The target is a type II toxin-antitoxin system mRNA interferase toxin of the RelE/StbE family, from Lactobacillaceae.

Target sequence: MKVFKTKQFDKNFQKYVRSDGDKEKFIQALLILTDGRKLPKNEYHDHQLLHQRNGVRDFHLASDLVVVYYRIIEDRIEFLDVGPHSKVFKKFRKF

Starting nanobody, numbered sequentially along the chain: QVQLVESGGGLAKPGGSLRLSCVATGTISNMVMAGWYRQAPGKDRELVAEIIGKILRFYADSVKGRFTISRDDAKNAVYLQMSDLKSEDTAVYYCNIFVIRRRGGKPKVGSYWGQGTRVTVSS

Folding the sequences together gives this model.
Amino acid sequence: MKVFKTKQFDKNFQKYVRSDGDKEKFIQALLILTDGRKLPKNEYHDHQLLHQRNGVRDFHLASDLVVVYYRIIEDRIEFLDVGPHSKVFKKFRKF
Amino acid sequence: QVQLVESGGGLAKPGGSLRLSCVATGTISNMVMAGWYRQAPGKDRELVAEIIGKILRFYADSVKGRFTISRDDAKNAVYLQMSDLKSEDTAVYYCNIFVIRRRGGKPKVGSYWGQGTRVTVSS
Repeated sequence: MKVFKTKQFDKNFQKYVRSDGDKEKFIQALLILTDGRKLPKNEYHDHQLLHQRNGVRDFHLASDLVVVYYRIIEDRIEFLDVGPHSKVFKKFRKF
Repeated sequence: QVQLVESGGGLAKPGGSLRLSCVATGTISNMVMAGWYRQAPGKDRELVAEIIGKILRFYADSVKGRFTISRDDAKNAVYLQMSDLKSEDTAVYYCNIFVIRRRGGKPKVGSYWGQGTRVTVSS
């Protein structure tokens, strides 16, 4: 499985994903996703974003820290953005 | 347990180059993330460069285009190639490595830090 990232993800990862705990949780999520498995809902609250293309999802690293990604099963994952819920929500939601 | 041995620090002139090495001992065939941090006198420690898996590389804006992080899985090593050094790069550089460990049949990610190597860039 191939993994990609946007320039916006790179910038915001450096800005918002700062603690060792948040990084460890992201790495664990990356390992699960690249193994072709679903993220545990109780740990990550993974779900499809409403009003988005099929395959666009988000999960939580912390109470106000959200990762948005695109996934084609057995093909690729692309990390689109990360940041506070309100910031990510404005970008990926219709009103 | 994993122990980290850092080397390659020292004195450099502006515009010069250094290569930092961080070699882990013990069993770290499953290194999943590594990074270099630095701390200058009177400043907070800051991220310099980070590699997650084999593909996700992150660099501080102040070092983009000048520094390169790499890994050698066969040697359990992480490198920071520093080029076009500036006086602002003077700091103690710390290696940080994340590995997968299995405990009770479940994989967990663990973090380890080196004790640091000093880099001095003086005009």

All structures and binding effects are computed rather than measured, and may be mistaken.

## Design 1: G53L

G53L replaces a CDR2 glycine in the starting binder, which has no reliable pose and hence no assignable contacts. Predicted binding moves sharply upward, and this design becomes the baseline. Leu53 rests against the target's helical Leu30 and Leu31, probably supplying a hydrophobic anchor that glycine cannot.

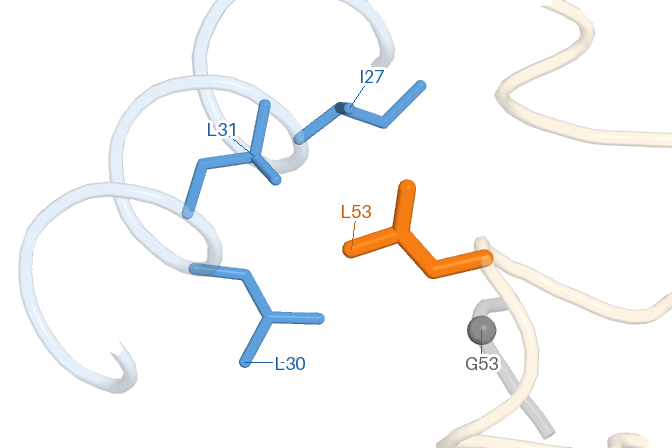
G53L is shown with target Ile27, Leu30 and Leu31, the old residue gray, the new orange and the target blue. In every panel, a dashed line is a polar contact in that particular model; the discussion ignores those that don't recur across predictions.

## Design 2: N30E and F98W

Asn30 in CDR1 has no stable contact, while Phe98 in CDR3 lies against the target's Asp20 and Lys23. With N30E and F98W, the variant is a stronger predicted binder and becomes the baseline. Glu30 only grazes target Leu31, whereas Trp98 extends along the helix to add Glu24 and Ile27. The larger ring plausibly contributes, although neither substitution is tested alone.

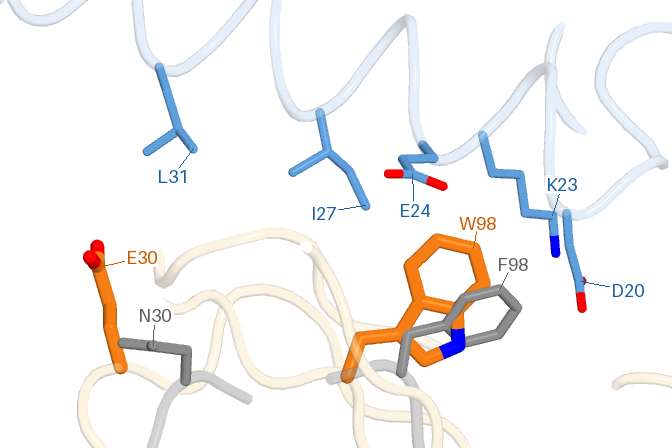
F98W and N30E are shown with target Asp20, Lys23, Glu24, Ile27 and Leu31.

## Design 3: L56K and F58N

Both substitutions fall in CDR2, where Leu56 contacts the target's Val3, Lys5, Phe26 and Phe79, and Phe58 its Lys5, Phe9, Asp10, Phe13 and Gln14. Modelled target engagement is greatly reduced, so the baseline stands. No reliable pose remains, presumably because charged and polar groups suit this largely hydrophobic surface poorly.

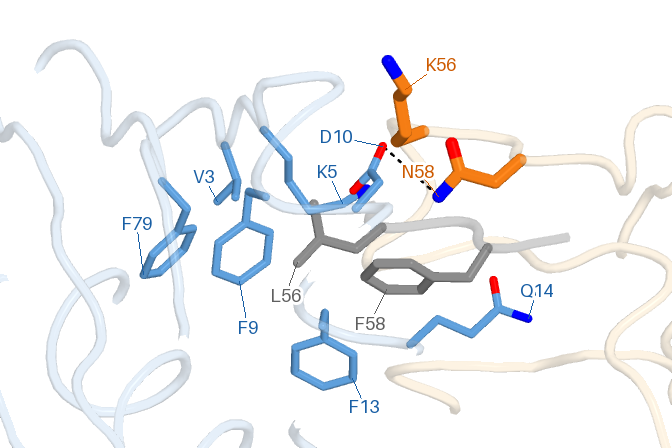
L56K and F58N are shown with target Val3, Lys5, Phe9, Phe13 and Phe79.

## Design 4: V32L and I100Q

Val32 in CDR1 touches the target's Ile27, and Ile100 in CDR3 brushes its Leu31. The doubly substituted binder is expected to bind about as avidly as the baseline, which is retained. Leu32 keeps the same partner, Gln100 grazes target Gln28, and binder Ile52 picks up Ile27. Both substituted sites appear peripheral.

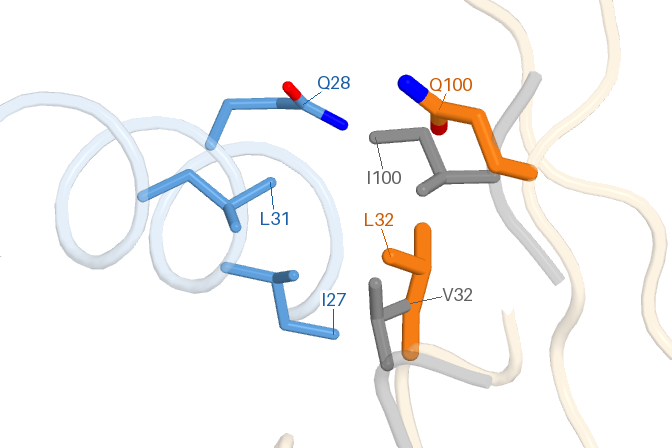
V32L and I100Q are shown with target Ile27, Gln28 and Leu31.

## Design 5: M33L and I55F

Met33 in CDR1 contacts the target's Lys23 and Ile27, and Ile55 in CDR2 its Val3. In the prediction, M33L with I55F favors complex formation, and the pair enters the baseline. Leu33 retains only Ile27, which binder Ile52 now also touches, while Phe55 spans Val3 and Thr34. Bridging a target strand and helix may help, but the substitutions cannot be credited separately.

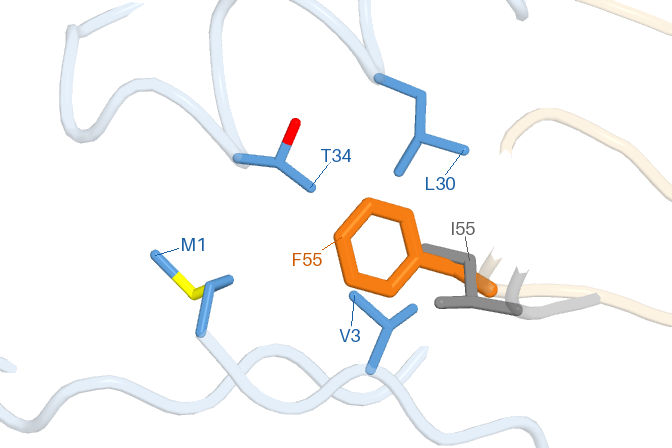
I55F is shown with target Met1, Val3, Leu30 and Thr34.

## Design 6: F55D and L56Y

Phe55 covers the target's Val3 and Thr34, beside Leu56 in its hydrophobic site. Predicted binding moves downward, and the baseline is kept. The pose shifts: Asp55 forms a salt bridge with target Lys5 but approaches the like-charged Asp10, and Tyr56 moves to Asp10 and Lys11. Binder Glu50 also loses its salt bridge to Lys23. The new polar contacts apparently cannot replace the lost packing.

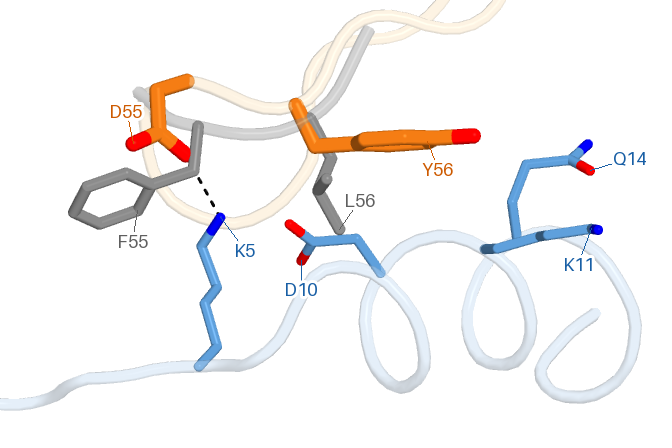
F55D and L56Y are shown with target Lys5, Asp10, Lys11 and Gln14, the old binder superposed on the new pose.

## Design 7: R57I

Arg57 in CDR2 forms a backbone hydrogen bond with the target's Lys5. The R57I variant is a roughly equally effective binder in the model and is not adopted. Ile57 preserves the bond, suggesting that the main chain matters here more than the side chain.

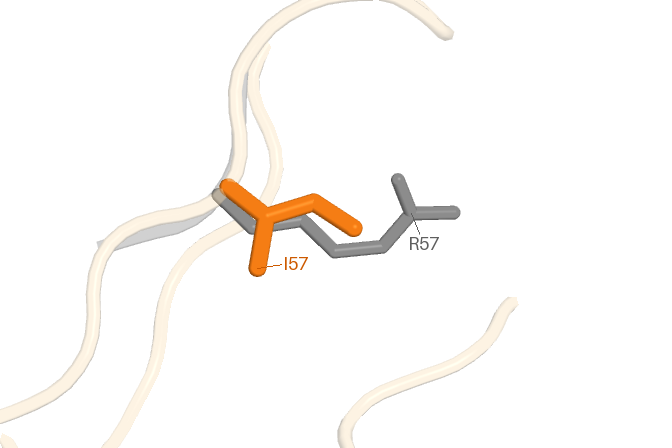
R57I is shown with no target residue near enough to draw.

## Design 8: I52L and F58I

Ile52 in CDR2 sits against the target's Phe13, Phe26 and Ile27, while Phe58 covers the region from Lys5 to Gln14. Predicted engagement falls far below the baseline, and both substitutions are dropped. Leu52 merely grazes Phe26, Ile58 keeps only Lys5 and Phe13, and binder Leu56 loses Phe26 and Phe79. Hydrophobicity without the matching shape seems insufficient.

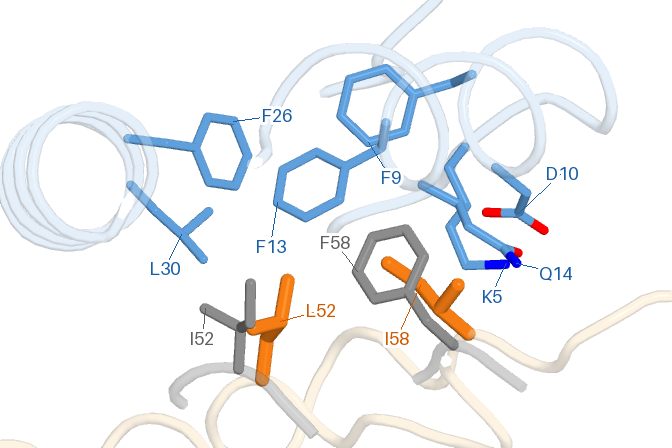
I52L and F58I are shown with target Lys5, Phe9, Phe13, Phe26 and Leu30.

## Design 9: F58L and Y59W

Next to Phe58 and its broad contact patch, Tyr59 makes a backbone hydrogen bond to the target's Gln14. The new binder is expected to bind far less avidly, so the baseline stays. Trp59 keeps the bond, but Leu58 reaches only Phe13 and Gln14, and neighboring CDR2 contacts rearrange. Loss of the ring at 58 is the likelier cause.

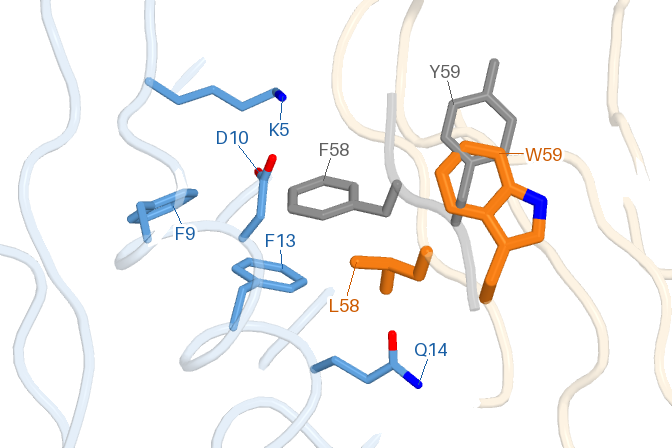
F58L and Y59W are shown with target Lys5, Phe9, Asp10, Phe13 and Gln14.

## Design 10: L33M and I52T

Leu33 and Ile52 share the target's Ile27, and Ile52 also meets Phe13 and Phe26. The substitutions strongly disfavor the modelled complex and are discarded. Met33 still touches Ile27, but Thr52 only skims target Leu30. Since earlier baselines carried Met33, the smaller, more polar threonine is the more probable culprit.

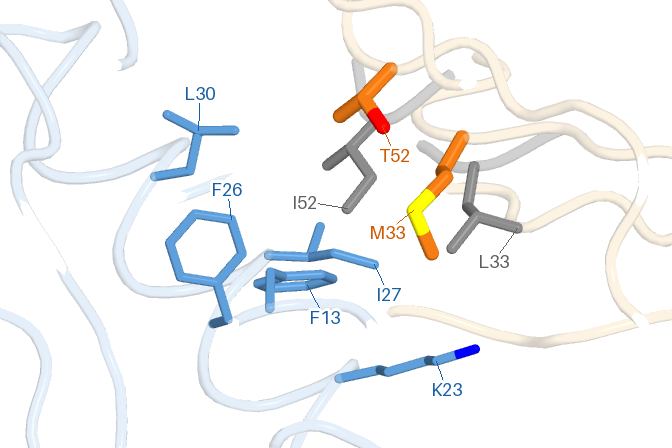
L33M and I52T are shown with target Phe13, Lys23, Phe26, Ile27 and Leu30.

## Design 11: F58G

F58G alone removes the ring that lies across the target's Phe9, Phe13 and their neighbors. Predicted binding drops steeply, and the baseline is unchanged. Gly58 scarcely reaches Gln14, the pose shifts, and binder residues 52, 55 and 56 each lose a partner. Phe58 thus appears to hold the surrounding segment in place.

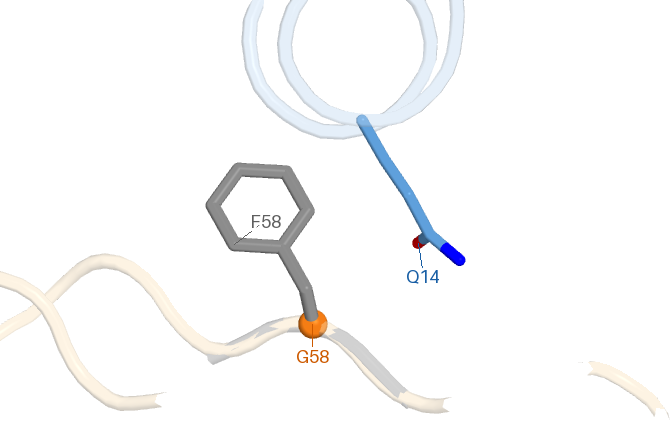
F58G is shown with target Gln14, the old binder superposed on the new pose.

## Design 12: F58N and V109I

F58N again alters the ring over the target's Phe9 and Phe13, while V109I changes a CDR3 residue touching its Glu24. The variant is a much weaker predicted binder and is set aside. Ile109 retains Glu24, but Asn58 keeps only Gln14, probably because a small amide cannot cover the aromatic patch.

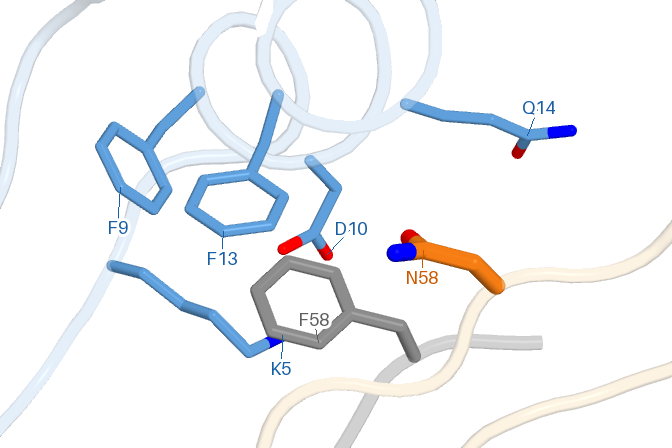
F58N is shown with target Lys5, Phe9, Asp10, Phe13 and Gln14.

## Design 13: L33E and F55D

Leu33 touches the target's Ile27, and Phe55 its Val3 and Thr34. Computed engagement is reduced relative to the baseline, which remains. Glu33 keeps Ile27 and gains a salt bridge with target Lys23, but Asp55 finds no lasting partner. As in design 6, an added ion pair seems not to offset lost packing.

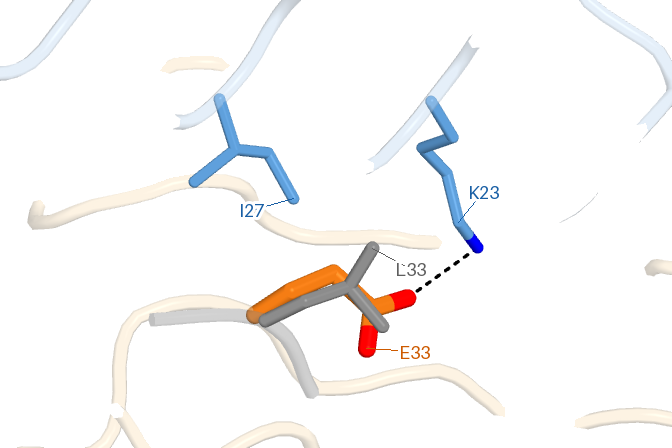
L33E is shown with target Lys23 and Ile27.

## Design 14: L56Y

L56Y alone enlarges the residue seated among the target's Val3, Lys5, Phe26 and Phe79. This binder is predicted to bind much less avidly and is not kept. The pose shifts, leaving Tyr56 on target Phe13 while binder Phe55 moves onto Lys5, Phe9 and Phe26. Tyrosine probably fits the leucine site poorly. The contacts do not clearly explain why design 6, which also carries it, suffers less.

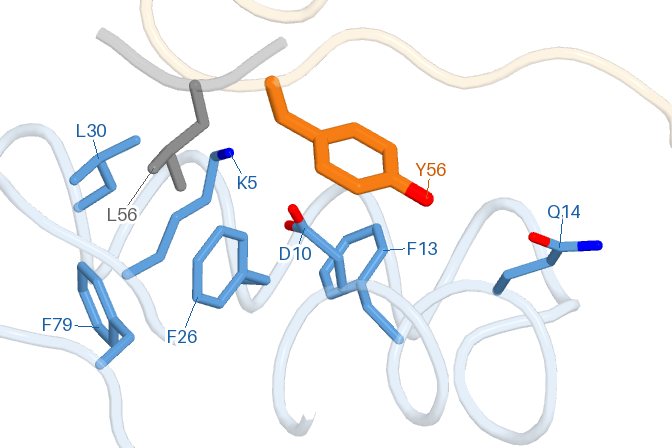
L56Y is shown with target Lys5, Phe13, Phe26 and Phe79.

## Design 15: L56W and V109K

Leu56 lies between the target's strands and Phe26, and Val109 against its Glu24. The predictions indicate that the pair strongly disfavors complex formation, so the baseline holds. Lys109 still touches Glu24, and Trp56 contacts Lys5, Phe9, Phe26, Leu30 and Phe79. However, binder Arg57 loses its backbone bond, Ile52 loses Phe26 and Phe55 loses Thr34, suggesting that the bulky ring displaces its neighbors.

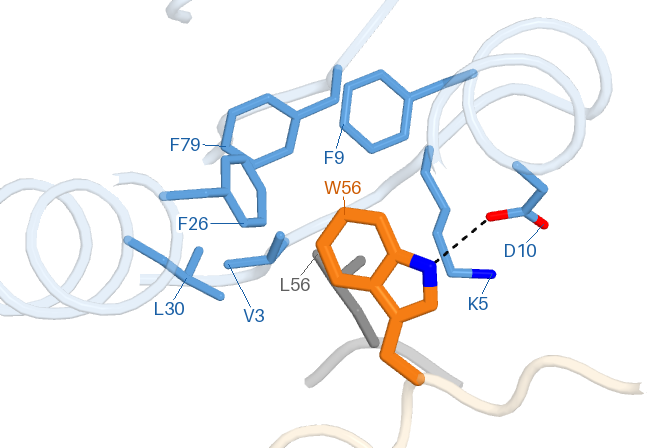
L56W is shown with target Val3, Lys5, Phe9, Phe26, Leu30 and Phe79.

## Design 16: L56Y and R57M

Leu56 packs against the target's Lys5, among others, and Arg57 bonds to it through the backbone. Predicted binding turns sharply downward, and neither substitution is retained. In a shifted pose, Tyr56 meets target Asp10 and Phe13, and Met57 has no stable contact. L56Y alone incurs a large penalty, so R57M need not be responsible.

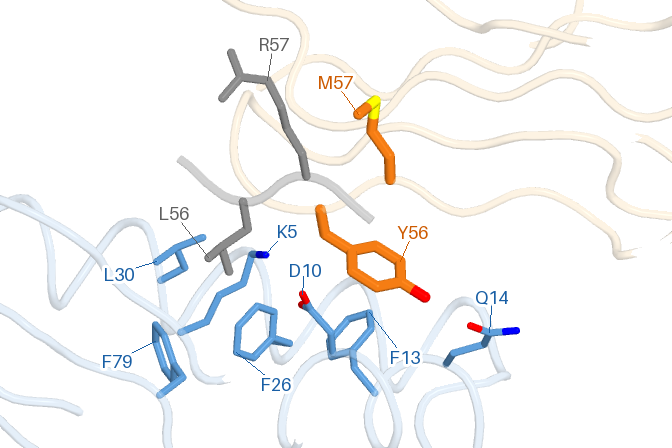
L56Y and R57M are shown with target Lys5, Asp10, Phe13, Phe26 and Phe79.

## Design 17: L53I and F58Y

Leu53 contacts the target's Leu30 and Leu31, and Phe58 the patch around its Phe9 and Phe13. The variant is computed to be a far weaker binder, leaving the baseline in place. The pose shifts, with Ile53 keeping only Leu30 and Tyr58 moving to Gln14 and Arg18. The added hydroxyl may be hard to accommodate, though L53I could also contribute.

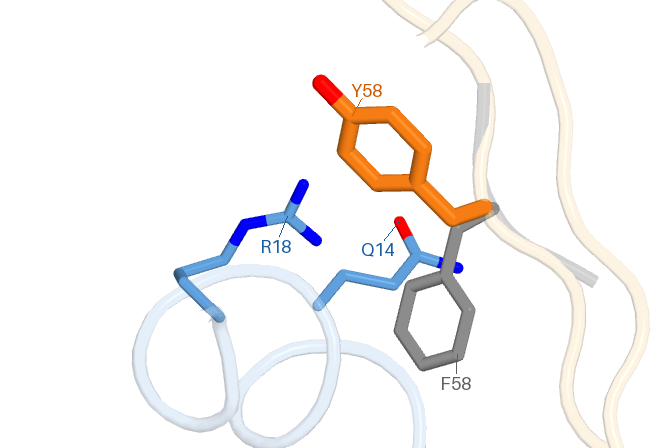
F58Y is shown with target Gln14 and Arg18, the old binder superposed on the new pose.

## Design 18: L33R and F58L

Leu33 rests on the target's Ile27, and Phe58 on the surface from Lys5 to Gln14. Predicted engagement is greatly reduced, and the pair is rejected. In a shifted pose, Arg33 forms a salt bridge with target Asp20 but sits near the like-charged Lys23. Leu58 again retains only Phe13 and Gln14, so the missing ring probably explains much of the loss.

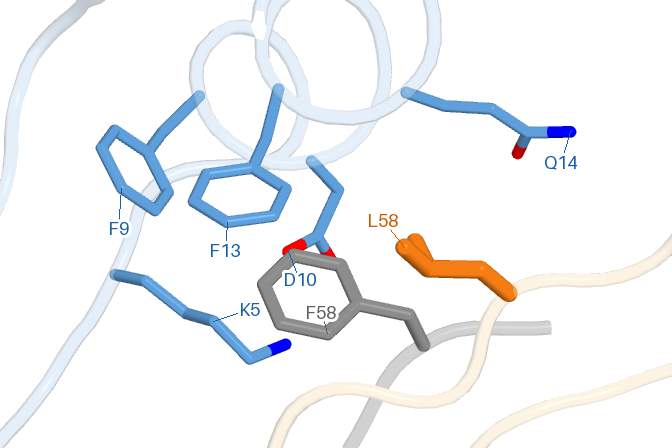
F58L is shown with target Lys5, Phe9, Asp10, Phe13 and Gln14.

## What the target favors

The best design overall is design 5, which carries N30E, M33L, G53L, I55F and F98W. It has a confidently modelled interface and far better predicted binding than the start.

Final sequence: QVQLVESGGGLAKPGGSLRLSCVATGTISEMVLAGWYRQAPGKDRELVAEIILKFLRFYADSVKGRFTISRDDAKNAVYLQMSDLKSEDTAVYYCNIWVIRRRGGKPKVGSYWGQGTRVTVSS

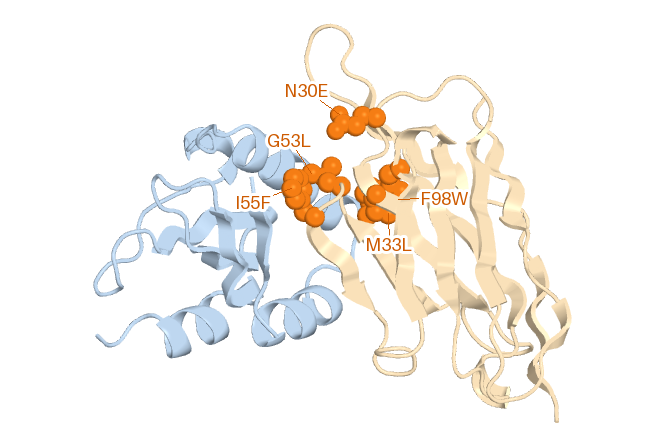
The final complex is shown with the target pale blue, the binder pale orange and the substituted side chains as orange spheres.

The predictions favor a closely fitted hydrophobic CDR2. Leu53 covers the target's Leu30 and Leu31, Ile52 meets Phe13, Phe26 and Ile27, and Phe55 spans Val3 and Thr34. Leucine is preferred at binder position 56, against target Phe26 and Phe79, and phenylalanine at 58, over Phe9 and Phe13. Every design altering either position fares worse.

Around this core, the favored binder places Trp98 along the target helix from Asp20 to Ile27, and aliphatic residues 32 and 33 on Ile27. Binder Glu50 and Lys64 form salt bridges with target Lys23 and Asp10, while residues 57 and 59 make backbone hydrogen bonds to Lys5 and Gln14. Binder positions 32, 57 and 100 tolerate some change.

The predictions argue against aromatic or charged residues at 56, any tested replacement of Phe58, leucine or threonine at 52, and trading hydrophobic packing for new salt bridges.